Our starting design was a 69-residue minibinder, modelled with two helices and a loop lying against a largely helical face of a bacterial DUF4411 family protein.

The target sequence: MTQPARTYLLDTNVFVEAHRRYYGFDICPGFWHWLLHHQQANHIVSIDRVRQELKTGDVLDQWIKDTAPSDLFHSTQDAAVIAHFASMMGWVQASTQFKPAAKSQFANVADGWLAAYAKAHGHVLVTHEEYAPDAKKSVPLPNVCKQFGIQYLDTFAMLRELQARFLWEQA

The starting binder: DEEKKLNKKMVKELKKIVKKLKKSVKEDDEKAKKYIKPFLKYLQIIINSGDYDDETKDDVKELYDELSQ

The binder's first helix ran from target N108 past R49 and W113 to I82. Its second helix covered the target's small residues A79, A80, A83, A86 and G90, and the following loop reached target Q93, P100 and K103. Every structure and outcome here was computed, and no affinity was measured. Each mutant was built on the best design so far, the baseline, and compared with it.

We began with E to Q at position 3, I to S at position 17 and D to K at position 29. Only I17, in the first helix, had steady contacts, with target I82, F85 and W113. Predicted affinity rose, and this mutant became the baseline. Q3 gained a hydrogen bond to target S104, S17 touched only I82, and K29 made no steady contact. Binder F39 also reached I82, while I45 lost target A94. The new hydrogen bond may have helped, though its effect was not isolated.

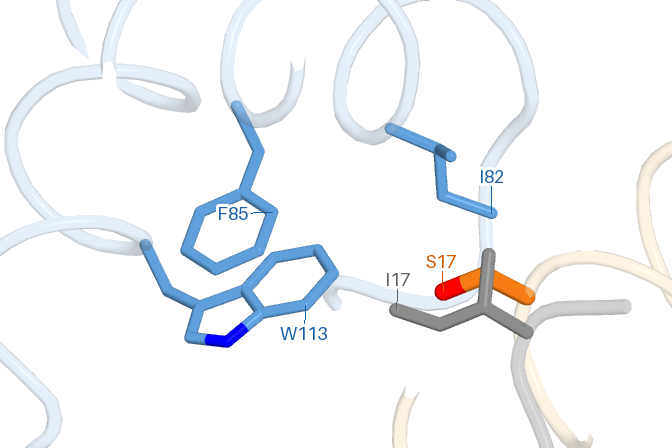
I to S at position 17 beside target I82, F85 and W113, with the old side chain gray, the new one orange and target residues blue. Dashes in these pictures mark polar contacts in a single prediction; the description keeps to bonds found in a majority of the models.

Next came E to R at position 13, Y to F at position 35 and P to N at position 38. E13 had formed a salt bridge with target R49, Y35 had covered target A79, A80 and A83, and P38 had touched A83. Predicted affinity fell sharply, and no reliable binding arrangement emerged. Arginine might repel R49, and asparagine is a polar partner for an alanine surface.

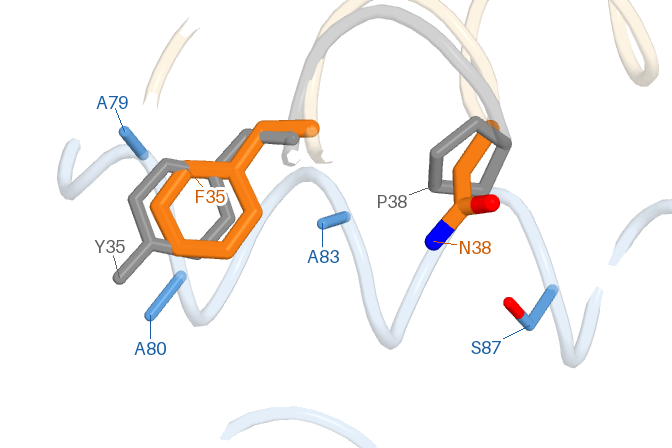
Y to F at position 35 and P to N at position 38, near target A79, A80, A83 and S87.

Another mutant paired K to E at position 9 with Y to H at position 35. K9 had rested against target N108 and hydrogen-bonded to its backbone, while Y35 lay on the alanines. The pair was expected to reduce affinity greatly, and the binder's placement became uncertain. Glutamate cannot donate lysine's hydrogen bond, and histidine offers a smaller, more polar ring.

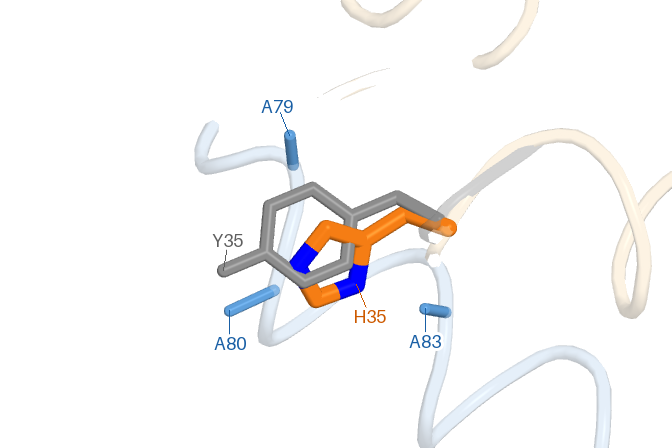
Y to H at position 35, overlaid on the baseline pose beside target A79, A80 and A83.

Then we had K to Q at position 9, L to I at position 21 and Y to G at position 42. Beyond K9's hold on target N108, L21 had touched target A79 and I82, and Y42 had covered target A86, M89 and G90. Predicted affinity dropped steeply, with no dependable pose. Glycine removes the whole side chain and tends to destabilize helices, so it was a plausible contributor.

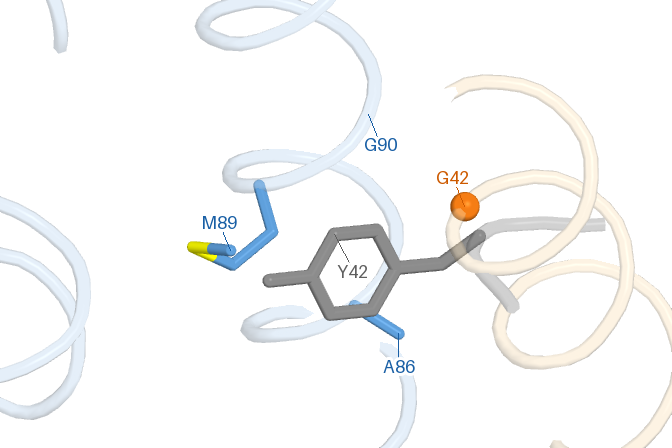
Y to G at position 42, with target A86, M89 and G90.

What about K to A at position 9 with Y to Q at position 42, replacing the same partners of target N108 and of A86, M89 and G90? Predicted affinity fell a long way. The binder shifted, A9 only grazed N108, and Q42 kept A86 and M89 but not G90. Binder L6 lost its packing against N108, and binder S49 and D51 lost hydrogen bonds to target Q93, suggesting a loosening at both ends.

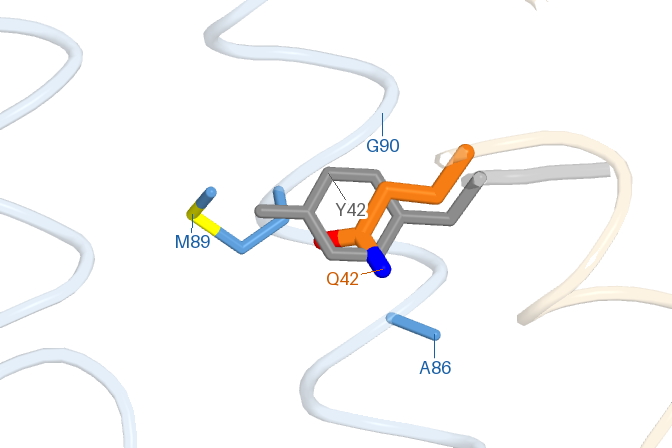
Y to Q at position 42, with target A86, M89 and G90.

In the second helix we tried Y to K at position 35, P to N at position 38 and F to Y at position 39. The first two had covered the target's alanine patch, and F39 had met target I82 and A86. These substitutions were expected to reduce affinity severely, and the model found no convincing fit. All three added polarity against a nonpolar surface, a likely mismatch.

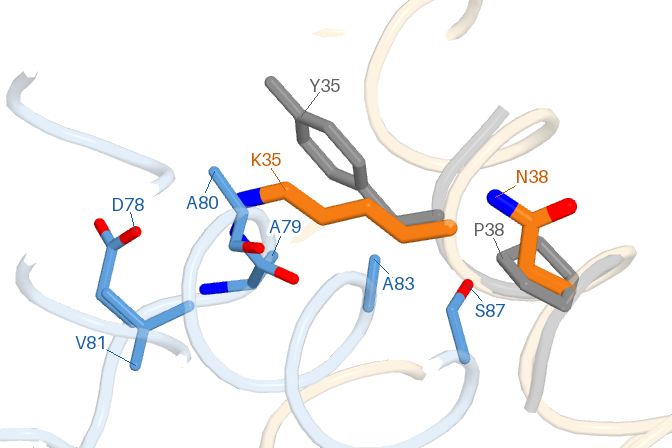
Y to K at position 35 and P to N at position 38, overlaid on the baseline pose near target A79, A80 and A83.

K to P at position 9 came with Y to Q at position 42, again replacing contacts with target N108 and with A86, M89 and G90. The fall in predicted affinity was large. P9 scarcely reached N108, Q42 missed G90, and the same packing by L6 and bonds to Q93 disappeared. New contacts from binder Q3 to target P100, and L6 to target S104 and Q105, apparently did not compensate. Proline may also have strained the helix.

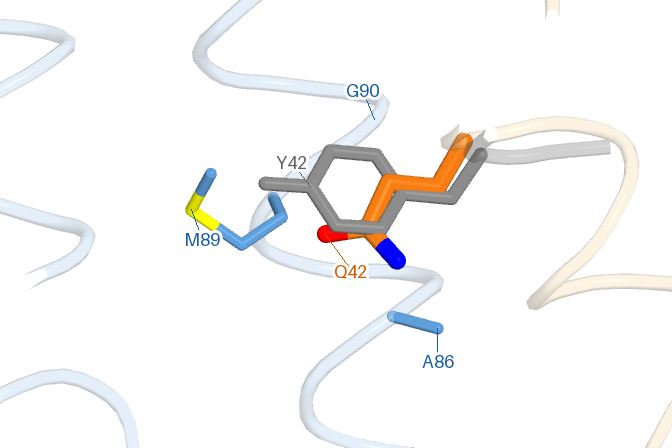
Y to Q at position 42 in this mutant, beside target A86, M89 and G90.

The next mutant carried E to D at position 13, P to F at position 38 and F to K at position 39. The original residues had engaged target R49, A83, and I82 with A86, respectively. Predicted affinity plunged, leaving no trustworthy pose. A bulky ring may have crowded A83, while lysine brought a charge to a hydrophobic patch.

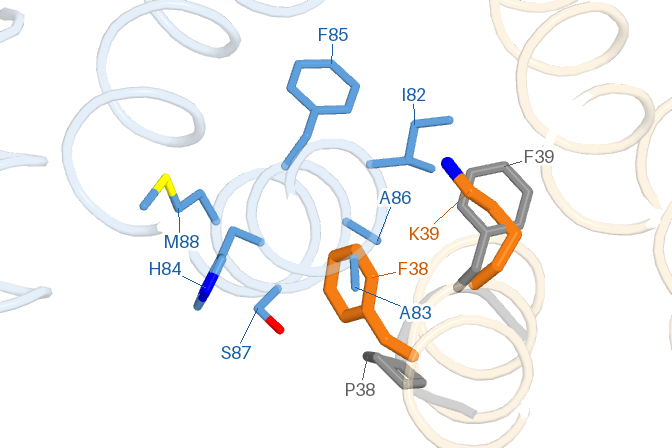
P to F at position 38 and F to K at position 39, overlaid on the baseline pose near target I82, A83 and A86.

Near the binder's N terminus came Q to E at position 3, L to E at position 6 and M to D at position 10. Q3 had bonded to target S104, L6 had met target N108 through packing and a backbone hydrogen bond, and M10 had brushed target A107 and N108. This set was expected to reduce affinity markedly, and the binder could not be placed with confidence. Clustered acids would probably be costly to bury against these uncharged residues.

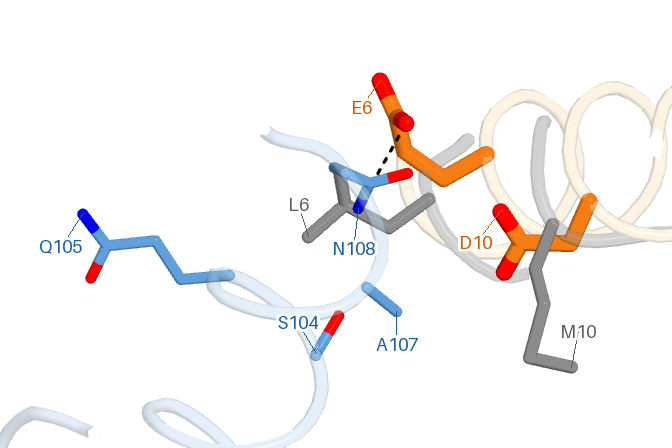
L to E at position 6 and M to D at position 10, near target S104, Q105, A107 and N108.

We then saw L to D at position 6, E to A at position 13 and F to L at position 39, whose partners had been target N108, R49, and I82 with A86. Predicted affinity fell heavily. D6 kept the backbone hydrogen bond but not the packing, A13 had no steady partner, and L39 reached only A86. Contact thinned at all three sites, which may explain the loss.

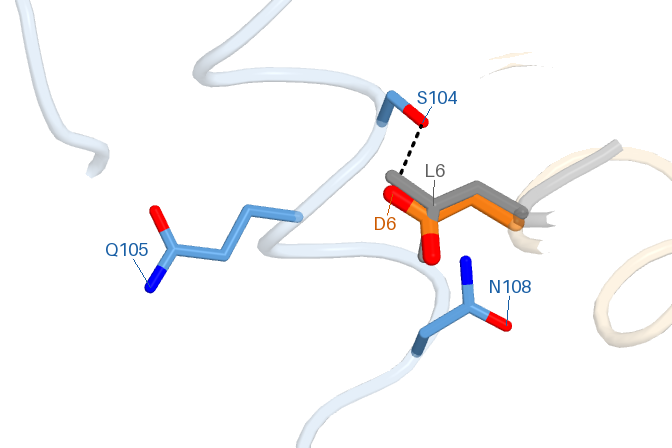
L to D at position 6, with target S104, Q105 and N108.

E to R at position 13 returned, with Y to A at position 52. E13 had paired with target R49, and the loop's Y52 had both packed against and hydrogen-bonded to target Q93. Predicted affinity was far lower, and the pose was unresolved. Charge repulsion, the missing tyrosine or both could have been responsible.

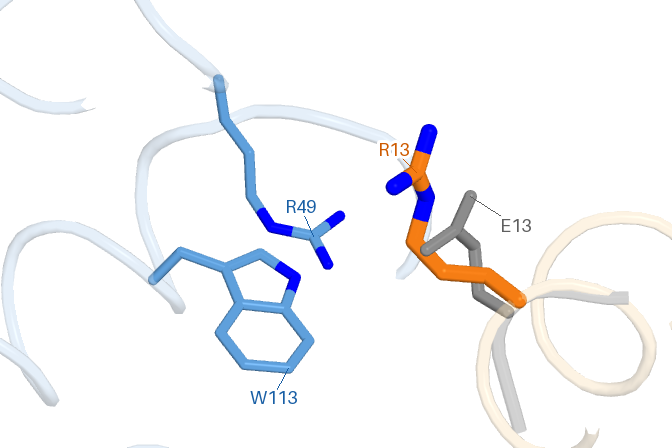
E to R at position 13, overlaid on the baseline pose beside target R49 and W113.

Now consider K to F at position 9 with Y to E at position 42, formerly against target N108 and against A86, M89 and G90. Together they were expected to reduce affinity drastically. The binder adopted a different pose, with F9 on target A83 and H84, and E42 against target W113 and salt-bridged to R49. Presumably the new side chains suited the original sites poorly.

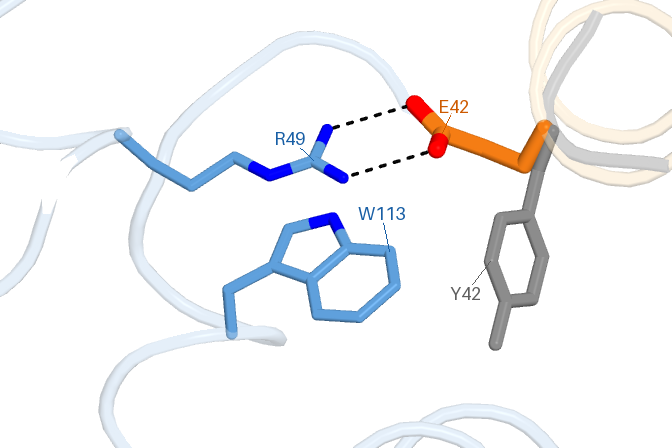
Y to E at position 42 near target R49 and W113, with the baseline binder laid onto the mutant's pose.

L to V at position 21 and Y to I at position 35 followed. L21 had touched target A79 and I82, and Y35 the three alanines. Predicted affinity fell substantially. V21 lost A79, I35 lost A80, and binder P38 came away from A83. Hydrophobicity alone seemed insufficient, since these shorter, branched side chains covered less of the patch.

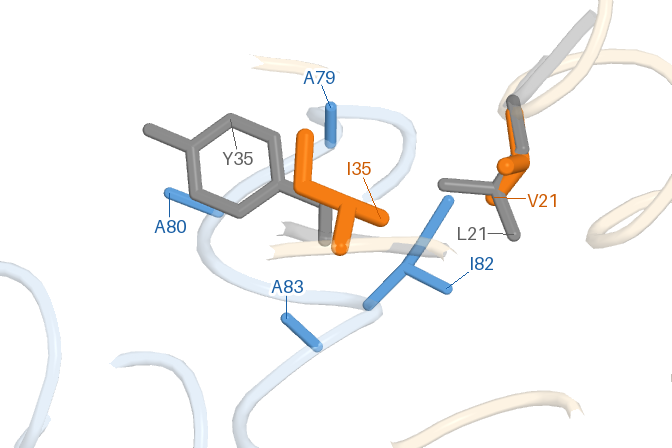
L to V at position 21 and Y to I at position 35, with target A79, A80, I82 and A83.

Another mutant combined E to T at position 13 with K to V at position 20. E13 had held the salt bridge to target R49, and K20 had lain against target Q77 and I82. Predicted affinity rose, giving us a new baseline. T13 packed against target W113, while V20 kept both partners and added target D78. The salt bridge was therefore dispensable here, and compact packing may have outweighed it, though neither substitution was tested alone.

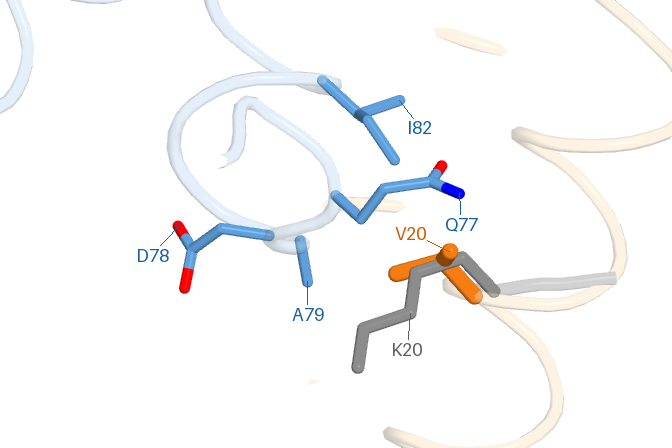
K to V at position 20, with target Q77, D78, A79 and I82.

On that baseline came K to F at position 16 and F to Y at position 39. K16 had just skimmed target Q77, and F39 had rested on target I82 and A86. Predicted affinity fell. F16 packed against Q77 and Y39 kept both partners, but binder V20 lost target D78. That loss, or a hydroxyl near nonpolar residues, might account for the decline.

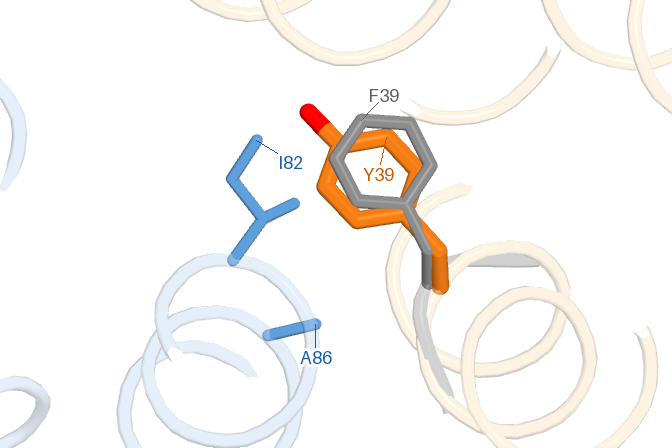
F to Y at position 39, with target I82 and A86.

F to Y at position 39 was also combined with K to I at position 9 and M to R at position 10. In this baseline K9 had packed against target N108, M10 had touched target A107 and made a backbone hydrogen bond to N108, and F39 had met I82 and A86. The combination was expected to reduce affinity considerably. Y39 retained its contacts, but I9 hardly met N108 and R10 kept only A107, pointing to a weaker hold on N108.

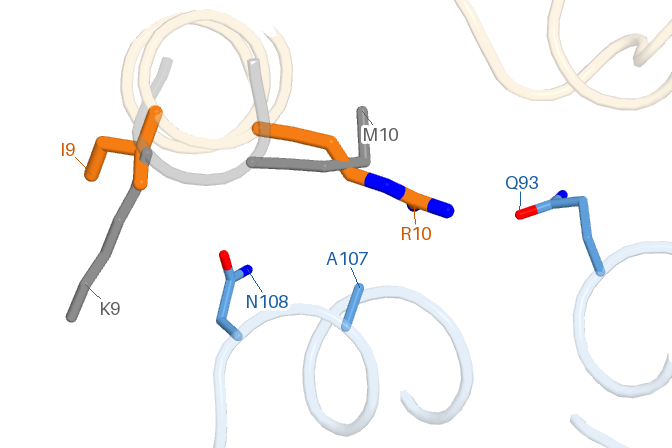
K to I at position 9 and M to R at position 10, near target Q93, A107 and N108.

The best design thus carried Q3, S17, K29, T13 and V20. Its modelled interface was confident, and its predicted affinity was far above that of the start.

The final binder: DEQKKLNKKMVKTLKKSVKVLKKSVKEDKEKAKKYIKPFLKYLQIIINSGDYDDETKDDVKELYDELSQ

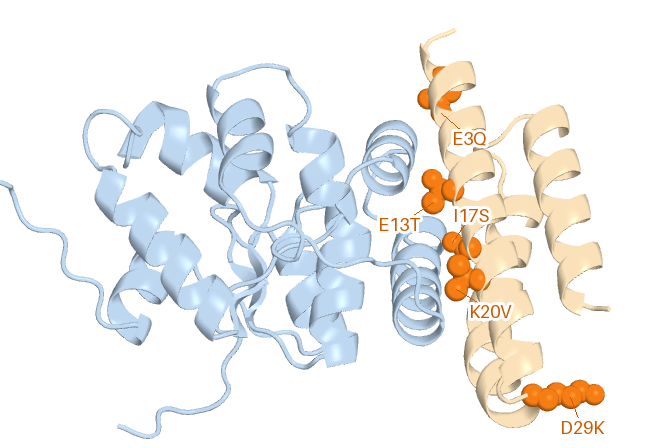
The final complex, with the target pale blue, the binder pale orange and side chains that differ from the start as orange spheres.

So what did this target want? The predictions favored broad, mostly nonpolar cover for its surface from A79 to G90, supplied by binder L21, Y35, P38, F39, Y42 and I45. At one end they favored L6, K9 and M10 around target N108, with Q3 donating or accepting a hydrogen bond at S104. At the other, binder S49, D51 and Y52 offered hydrogen bonds to target Q93, and D51 paired with target K103. In between, compact, uncharged T13, S17 and V20 suited the region around target W113 and I82.

The predictions disfavored acids near N108, arginine facing R49, and smaller or more polar replacements for the second helix's aromatic rings. Every mutant that replaced K9, Y35, F39 or Y42 lost predicted affinity, but substitutions always came in groups, so the evidence for any single position remained indirect.